Client: The target is a ParB/Sulfiredoxin domain-containing protein: MLCALPVHFVRSDAILPNECHYPEHAASLAETLRREQLWRIPIVLECNSLAVMDGHHRLQAALQLKLAYVPCLLLGYGDVEVIATREGYLVTPQEIVRRARAQDLYPPKTTRHRFPSALPTCNVSVCLL

My starting minibinder has 79 residues: MKKNKEKPALVISNLSEGEEEKFTITYFDEGEPITKEEKISKKEILKLVKEVKKKHPGFLPAVAGLEEYKEKFLKELNQ

The two are predicted to dock like this:
């Protein structure tokens, strides 16, 4: 259960994207975070590499706001399914981690992760981050 | 970069499952998160929050978890 996992606060510059983002979506999220001052959904990371499983645009929003830390869940792929949502790309946990470490990014909306349960929420004040 | 916020910052991760209550606590010290990942009872957390509220009226901790667990726990924290 994802609710049985602690929320970790991870340095924003240690998190590794593996998929390109849409700049307009990231800017919209940054504006929402600035307006509301609450970080509601932790980013989900692979526990060893810190490769993003969920939250690429939230990561970019955090970087735009110059946040030092991001609330995260750390998971292994044992209970997480991932599929390709764009033809012609190899999408496996190993390839995702390889791309994250090499900064060899997929195009946007290439991967989709399915988690075993709903993501927990947090009400972390953005001013702490 | 350090945040200029004087309010105490306590983030409680409610990890409870079944009958076993488990929590972790993170507090921020001059912008740096310090997390204790040991098992801390609900009674101990409620005592800690009351102590912080005495020094900082209006203090509310952030609680992470599924919404149903958060609502119940937040009501207890606000008593």
């Amino acid at each position: 259960m994802l609710c049985a996992l602690p929320v970790h606060f991870v340095r924003s510059d240690a998190i590794l994207p593996n998929e390109c983002h849409y700049p307009e979506h990231a800017a919209s999220l940054a504006e929402t975070l600035r307006r509301e001052q609450l970080w509601r959904i932790p980013i989900v990371l692979e526990c060893n590499s810190l490769a993003v499983m969920d939250g690429h645009h939230r990561l970019q929003a955090a970087l735009q706001l110059k946040l030092a830390y991001v609330p995260c869940l750390l998971l292994g792929y044992g209970d997480v399914e991932v599929i390709a949502t764009r033809e012609g790309y190899l999408v496996t946990p190993q390839e995702i981690v390889r791309r994250a470490r090499a900064q060899d990014l997929y195009p946007p909306k290439t991967t989709r992760h399915r988690f075993p349960s709903a993501l927990p929420t947090c009400n972390v004040s953005v001013c702490l981050l | 970069m350090k945040k200029n916020k004087e309010k105490p910052a306590l983030v409680i991760s409610n990890l409870s499952e079944g009958e076993e209550e488990k929590f972790t606590i993170t507090y921020f010290d001059e912008g740096e998160p310090i997390t204790k990942e040991e098992k801390i009872s609900k009674k101990e957390i409620l005592k800690l929050v009351k102590e912080v509220k005495k020094k900082h009226p209006g203090f509310l901790p952030a609680v992470a978890g599924l919404e149903e667990y958060k609502e119940k726990f937040l009501k207890e924290l606000n008593q």

Where does it sit?

Consultant: Mostly against target loops. Binder V11, T26, F28 and P33 gather around the target's strand residue F9, while binder G65 hydrogen-bonds to target T121, backbone to backbone. These structures and binding effects, however plausible, are computed rather than measured.

Client: Could you help me understand how E37->L and G65->A affect recognition? Both are in binder loops, where E37 grazes target H8 and G65 holds target T121.

Consultant: Predicted recognition suffers greatly, and no reliable pose emerges. Even a methyl group may disturb the backbone pairing, though E37->L could contribute.

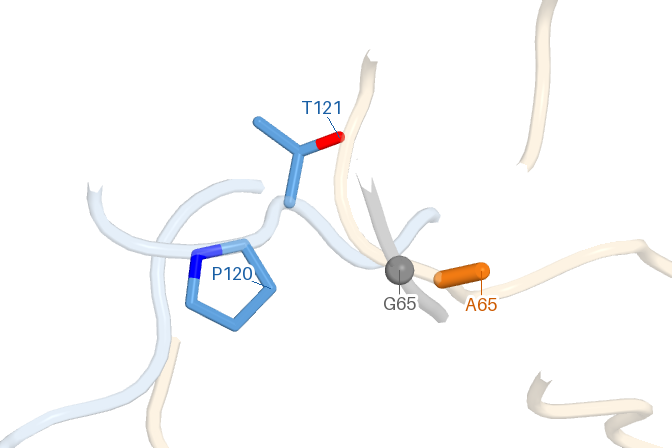
G65->A near target P120 and T121, with the old residue gray, the new orange and the target blue. Here and below, any dashes link polar atoms that lie close in one sampled model; only those that persist from model to model count as bonds in the text.

Client: I'm planning K3->H, L66->E and K70->E. In the binder's loops, K3 touches target L128 and L129, and L66 touches target C3; helical K70 hydrogen-bonds to target T121. What happens to binding?

Consultant: Predicted binding increases, making this the running best, on which we now build. H3 meets target Y69 and hydrogen-bonds to the target's L128 backbone, E66 still touches C3, and E70 bonds to target N123. Binder T26 gains a hydrogen bond to target V7, while binder E67 loses its bond to T121. The rearranged bonding may help, but no mutation is isolated.

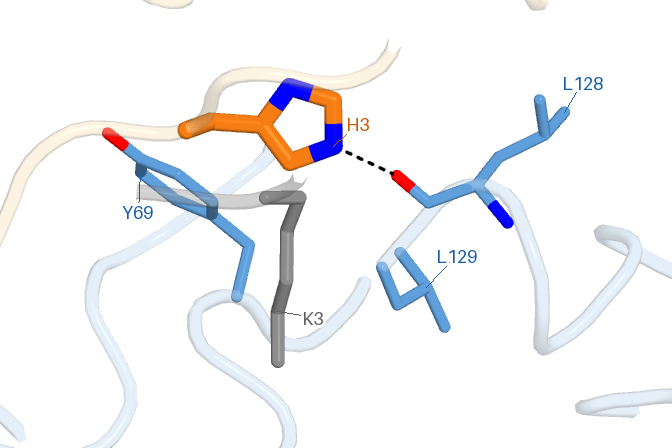
K3->H beside target Y69, L128 and L129.

Client: Before I order V11->A, A62->S and A64->M, do they hurt binding? On the binder's strands, V11 touches target V7 and F9, A62 target V124, and A64 target C122.

Consultant: Yes, predicted binding suffers, and the placement is uncertain. Resizing these side chains and adding a hydroxyl probably spoils a close hydrophobic fit.

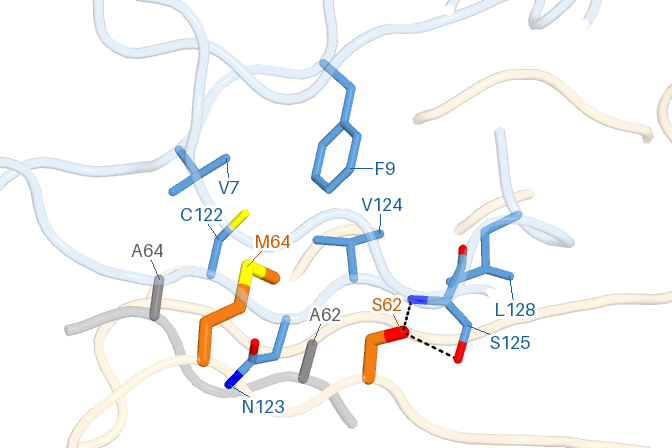
A64->M and A62->S near target V7, C122 and V124.

Client: Would you keep or drop the variant with G65->L and E66->K? These loop residues contact target T121 and C3, respectively.

Consultant: Drop it; modelled binding suffers badly, with no dependable pose. Losing glycine may again obstruct backbone pairing, although the charge reversal could also matter.

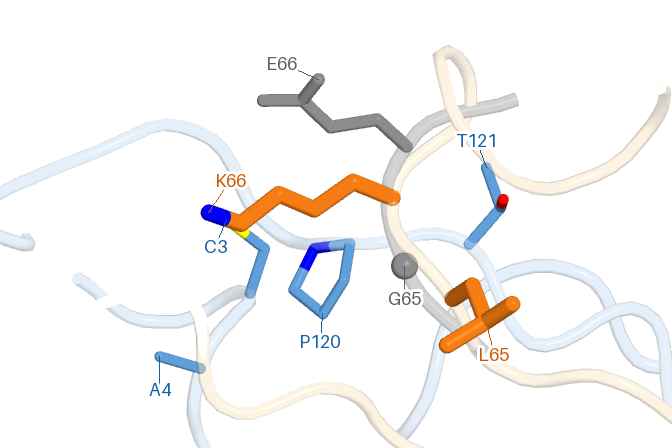
G65->L and E66->K near target C3 and T121.

Client: State whether A9->M with E66->Y is favourable. Strand residue A9 rests against target L128, and E66 against target C3.

Consultant: Strongly unfavourable in the prediction, which settles on no arrangement. Either larger side chain might crowd its neighbour.

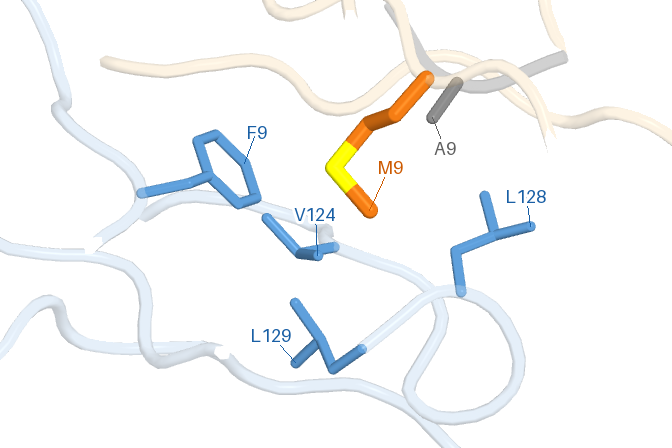
A9->M beside target F9, V124 and L128.

Client: I wonder how T24->W and A64->Q affect recognition. These strand positions touch target P6 and C122, respectively.

Consultant: Predicted recognition suffers severely, leaving the new contacts unclear. Glutamine may be too long and polar for alanine's spot, and tryptophan adds bulk too.

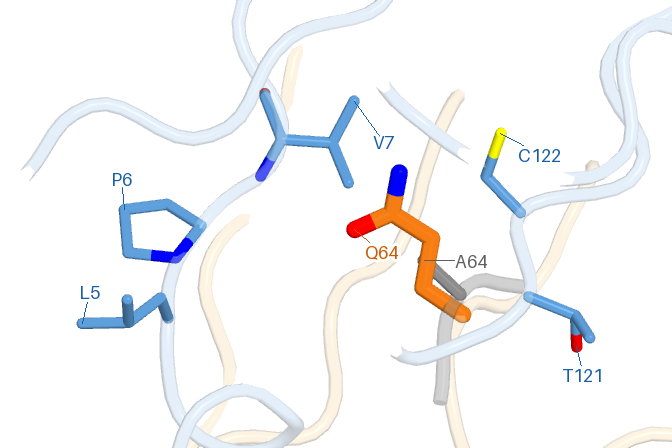
A64->Q near target V7, T121 and C122.

Client: I'm planning M1->R, H3->N and F28->Y. Loop residue M1 touches target A68, H3 meets target Y69 and L128, and strand residue F28 lies against target F9 and Y69. What happens?

Consultant: Computed binding decreases sharply, without a trustworthy pose. Tyrosine's hydroxyl may suit the aromatic patch poorly, or the changes near the N-terminus may cost contacts.

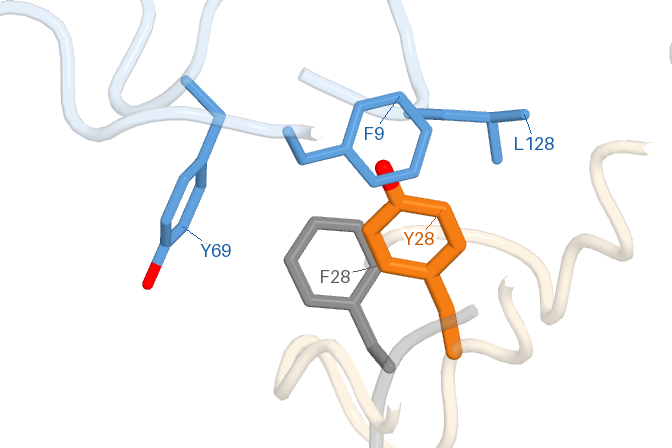
F28->Y beside target F9, Y69 and L128.

Client: Before K2->M, T35->W and A64->Y go on the order sheet, do they hurt? In the loops, K2 has no lasting target contact and T35 hydrogen-bonds to target H8; A64 touches target C122.

Consultant: Yes, predicted binding suffers greatly, and the binder finds no clear seat. This again suggests limited room at position 64, though tryptophan also removes threonine's bonding hydroxyl.

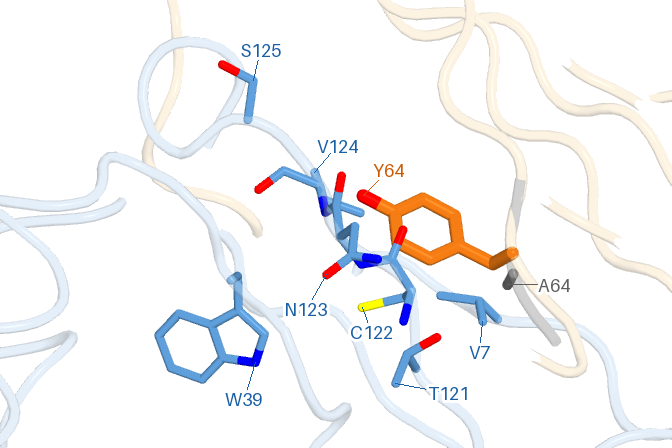
A64->Y near target V7, W39 and C122.

Client: Would you keep K2->I with F28->S? K2 lacks a steady partner, while F28 meets target F9 and Y69.

Consultant: Drop it; expected binding falls steeply, with no convincing pose. Losing the aromatic ring seems the likelier cause, since serine cannot cover that surface.

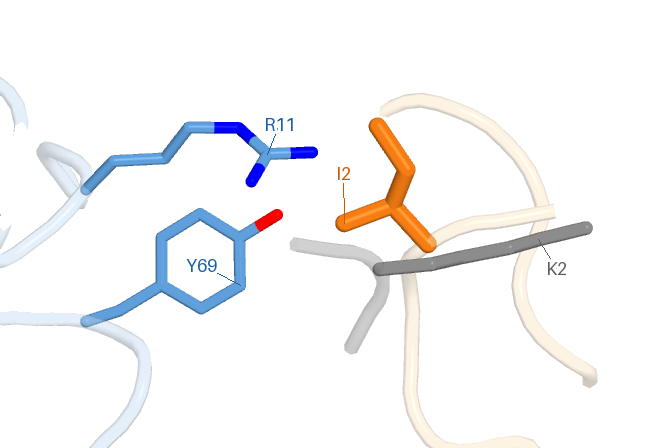
K2->I with target R11 and Y69.

Client: Is V11->F with G65->M favourable or unfavourable? V11 contacts target V7 and F9, and G65 pairs with target T121.

Consultant: Very unfavourable, as modelled, and the contacts are unresolved. Phenylalanine may overfill valine's space, and methionine may distort the glycine loop.

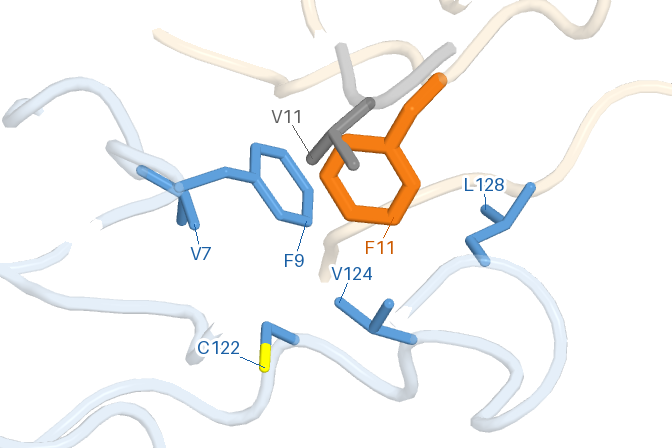
V11->F among target V7, F9 and V124.

Client: Help me understand what M1->W and E67->L do to recognition. M1 touches target A68, and helical E67 brushes target T121.

Consultant: Predicted recognition suffers. No firm pose results, and those modest contacts don't explain the loss.

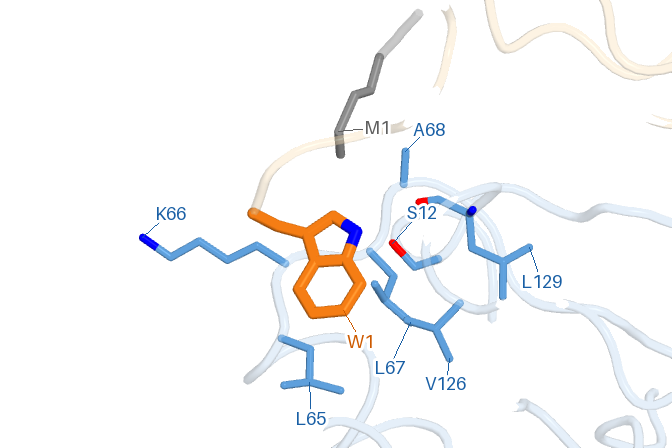
M1->W near target K66, A68 and L129.

Client: Suppose I introduce H3->W, A9->I and V63->W. H3 contacts target Y69 and L128, A9 also touches L128, and strand residue V63 skims target T121 and C122. What happens to binding?

Consultant: It is predicted to decrease greatly, with no settled placement. Every mutation adds bulk, so crowding is plausible.

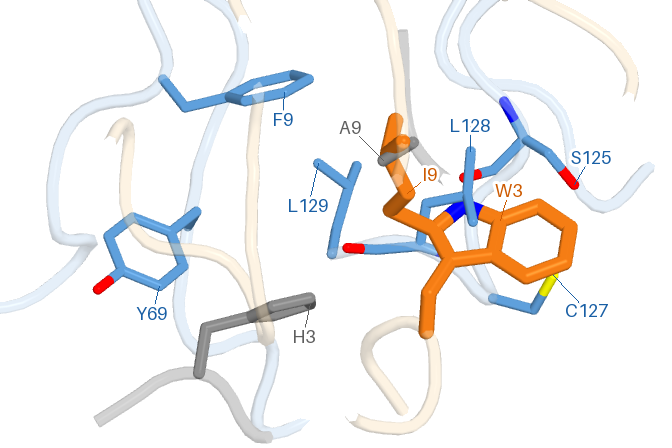
H3->W and A9->I near target F9, Y69 and L128.

Client: Before I order T26->F and P33->W, do they hurt? Strand residue T26 bonds to the target's V7 backbone and touches its F9; loop residue P33 meets target F9 and Y69.

Consultant: Yes, modelled binding suffers heavily, and the pose is uncertain. Large rings may not fit around F9, and losing proline could loosen the loop.

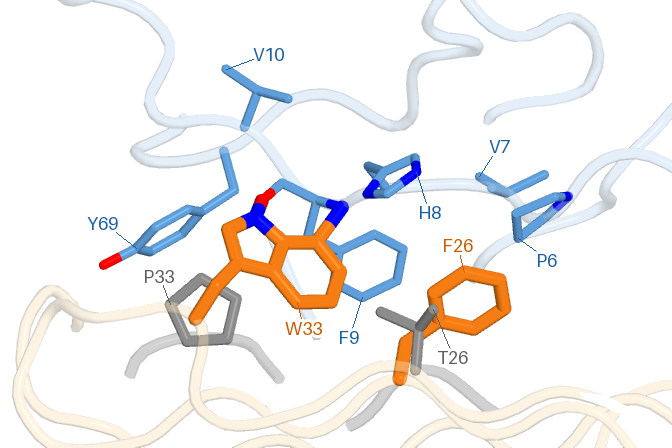
P33->W and T26->F around target V7, F9 and Y69.

Client: Keep or drop K5->V, V11->I and T35->L? Loop residue K5 bonds to the target's C127 backbone and touches its L128. V11 meets target V7 and F9, and T35 bonds to target H8.

Consultant: Drop them; predicted binding is far worse, without a credible pose. Losing hydrogen-bonding side chains could explain it, so isoleucine cannot be blamed alone.

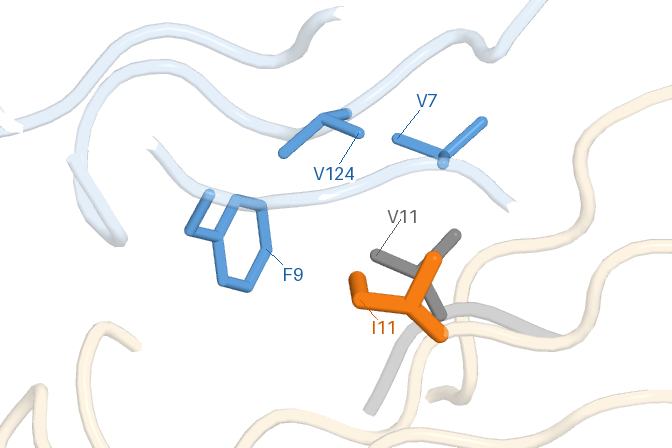
V11->I beside target V7, F9 and V124.

Client: State whether E70->A with F73->L is favourable. Both are helical; E70 hydrogen-bonds to target N123, and F73 has no regular target contact.

Consultant: Strongly favourable in the prediction, so both join the running best. Neither new residue steadily touches the target, and contacts don't explain the gain. Perhaps the helix settles better within the binder.

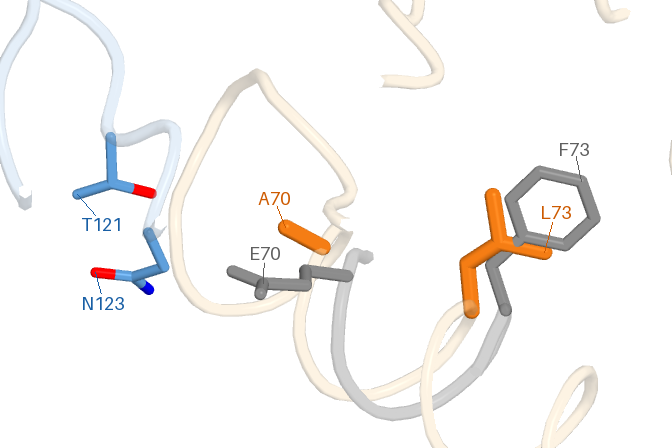
E70->A and F73->L with target T121 and N123.

Client: I wonder how A9->G and P61->L affect recognition. Both lie in strands, A9 against target L128 and P61 without a stable target partner.

Consultant: Predicted recognition improves, and both are carried forward. G9 only grazes L128, and L61 makes no steady contact. Binder F28 and L60 now reach L128, and binder V11 trades target V7 for V124. Binder T26 loses its bond to V7, and binder L15 leaves target A4. Glycine may make room, or replacing proline may regularise the strand.

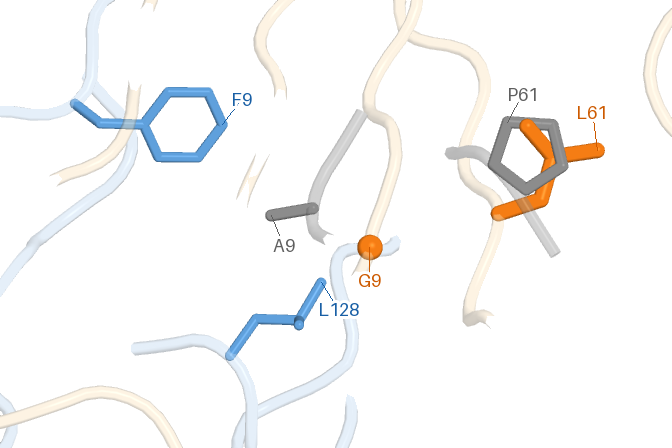
A9->G and P61->L with target F9 and L128.

Client: Which design is best overall?

Consultant: That variant, combining K3->H, A9->G, P61->L, L66->E, K70->A and F73->L. It is predicted to bind far better than the start, with a confidently modelled interface: MKHNKEKPGLVISNLSEGEEEKFTITYFDEGEPITKEEKISKKEILKLVKEVKKKHPGFLLAVAGEEEYAEKLLKELNQ

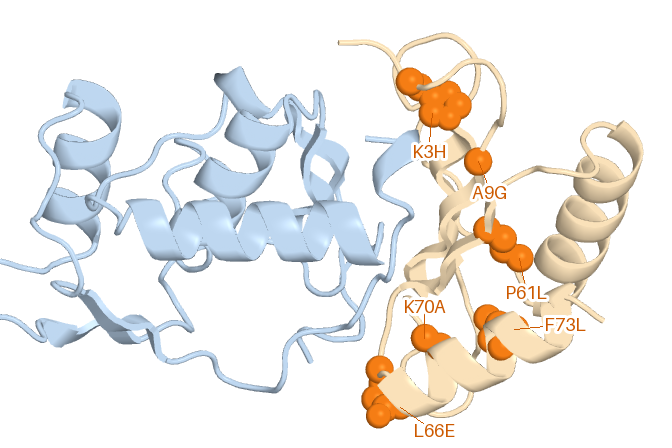
The final complex, with the target pale blue, the binder pale orange and side chains differing from the start as orange spheres.

Client: What does this target want from a binder?

Consultant: The predictions favour a close, largely hydrophobic fit. Around target F9, that means compact binder V11, T26 and P33 plus aromatic F28, which also joins binder L60 against target L128. Small binder A62 and A64 suit target V124 and C122, and glycine at 65 allows backbone pairing with target T121. Binder L15 covers target L5 and P6, while polar binder S13 bonds to the target's V7 backbone.

They disfavour variants that add bulk at binder positions 9 or 64, or replace V11, F28 or G65. A hydrogen bond from position 70 appears dispensable, and changes outside the contact surface may help. Because the mutations always came in groups, each single-position preference remains an inference.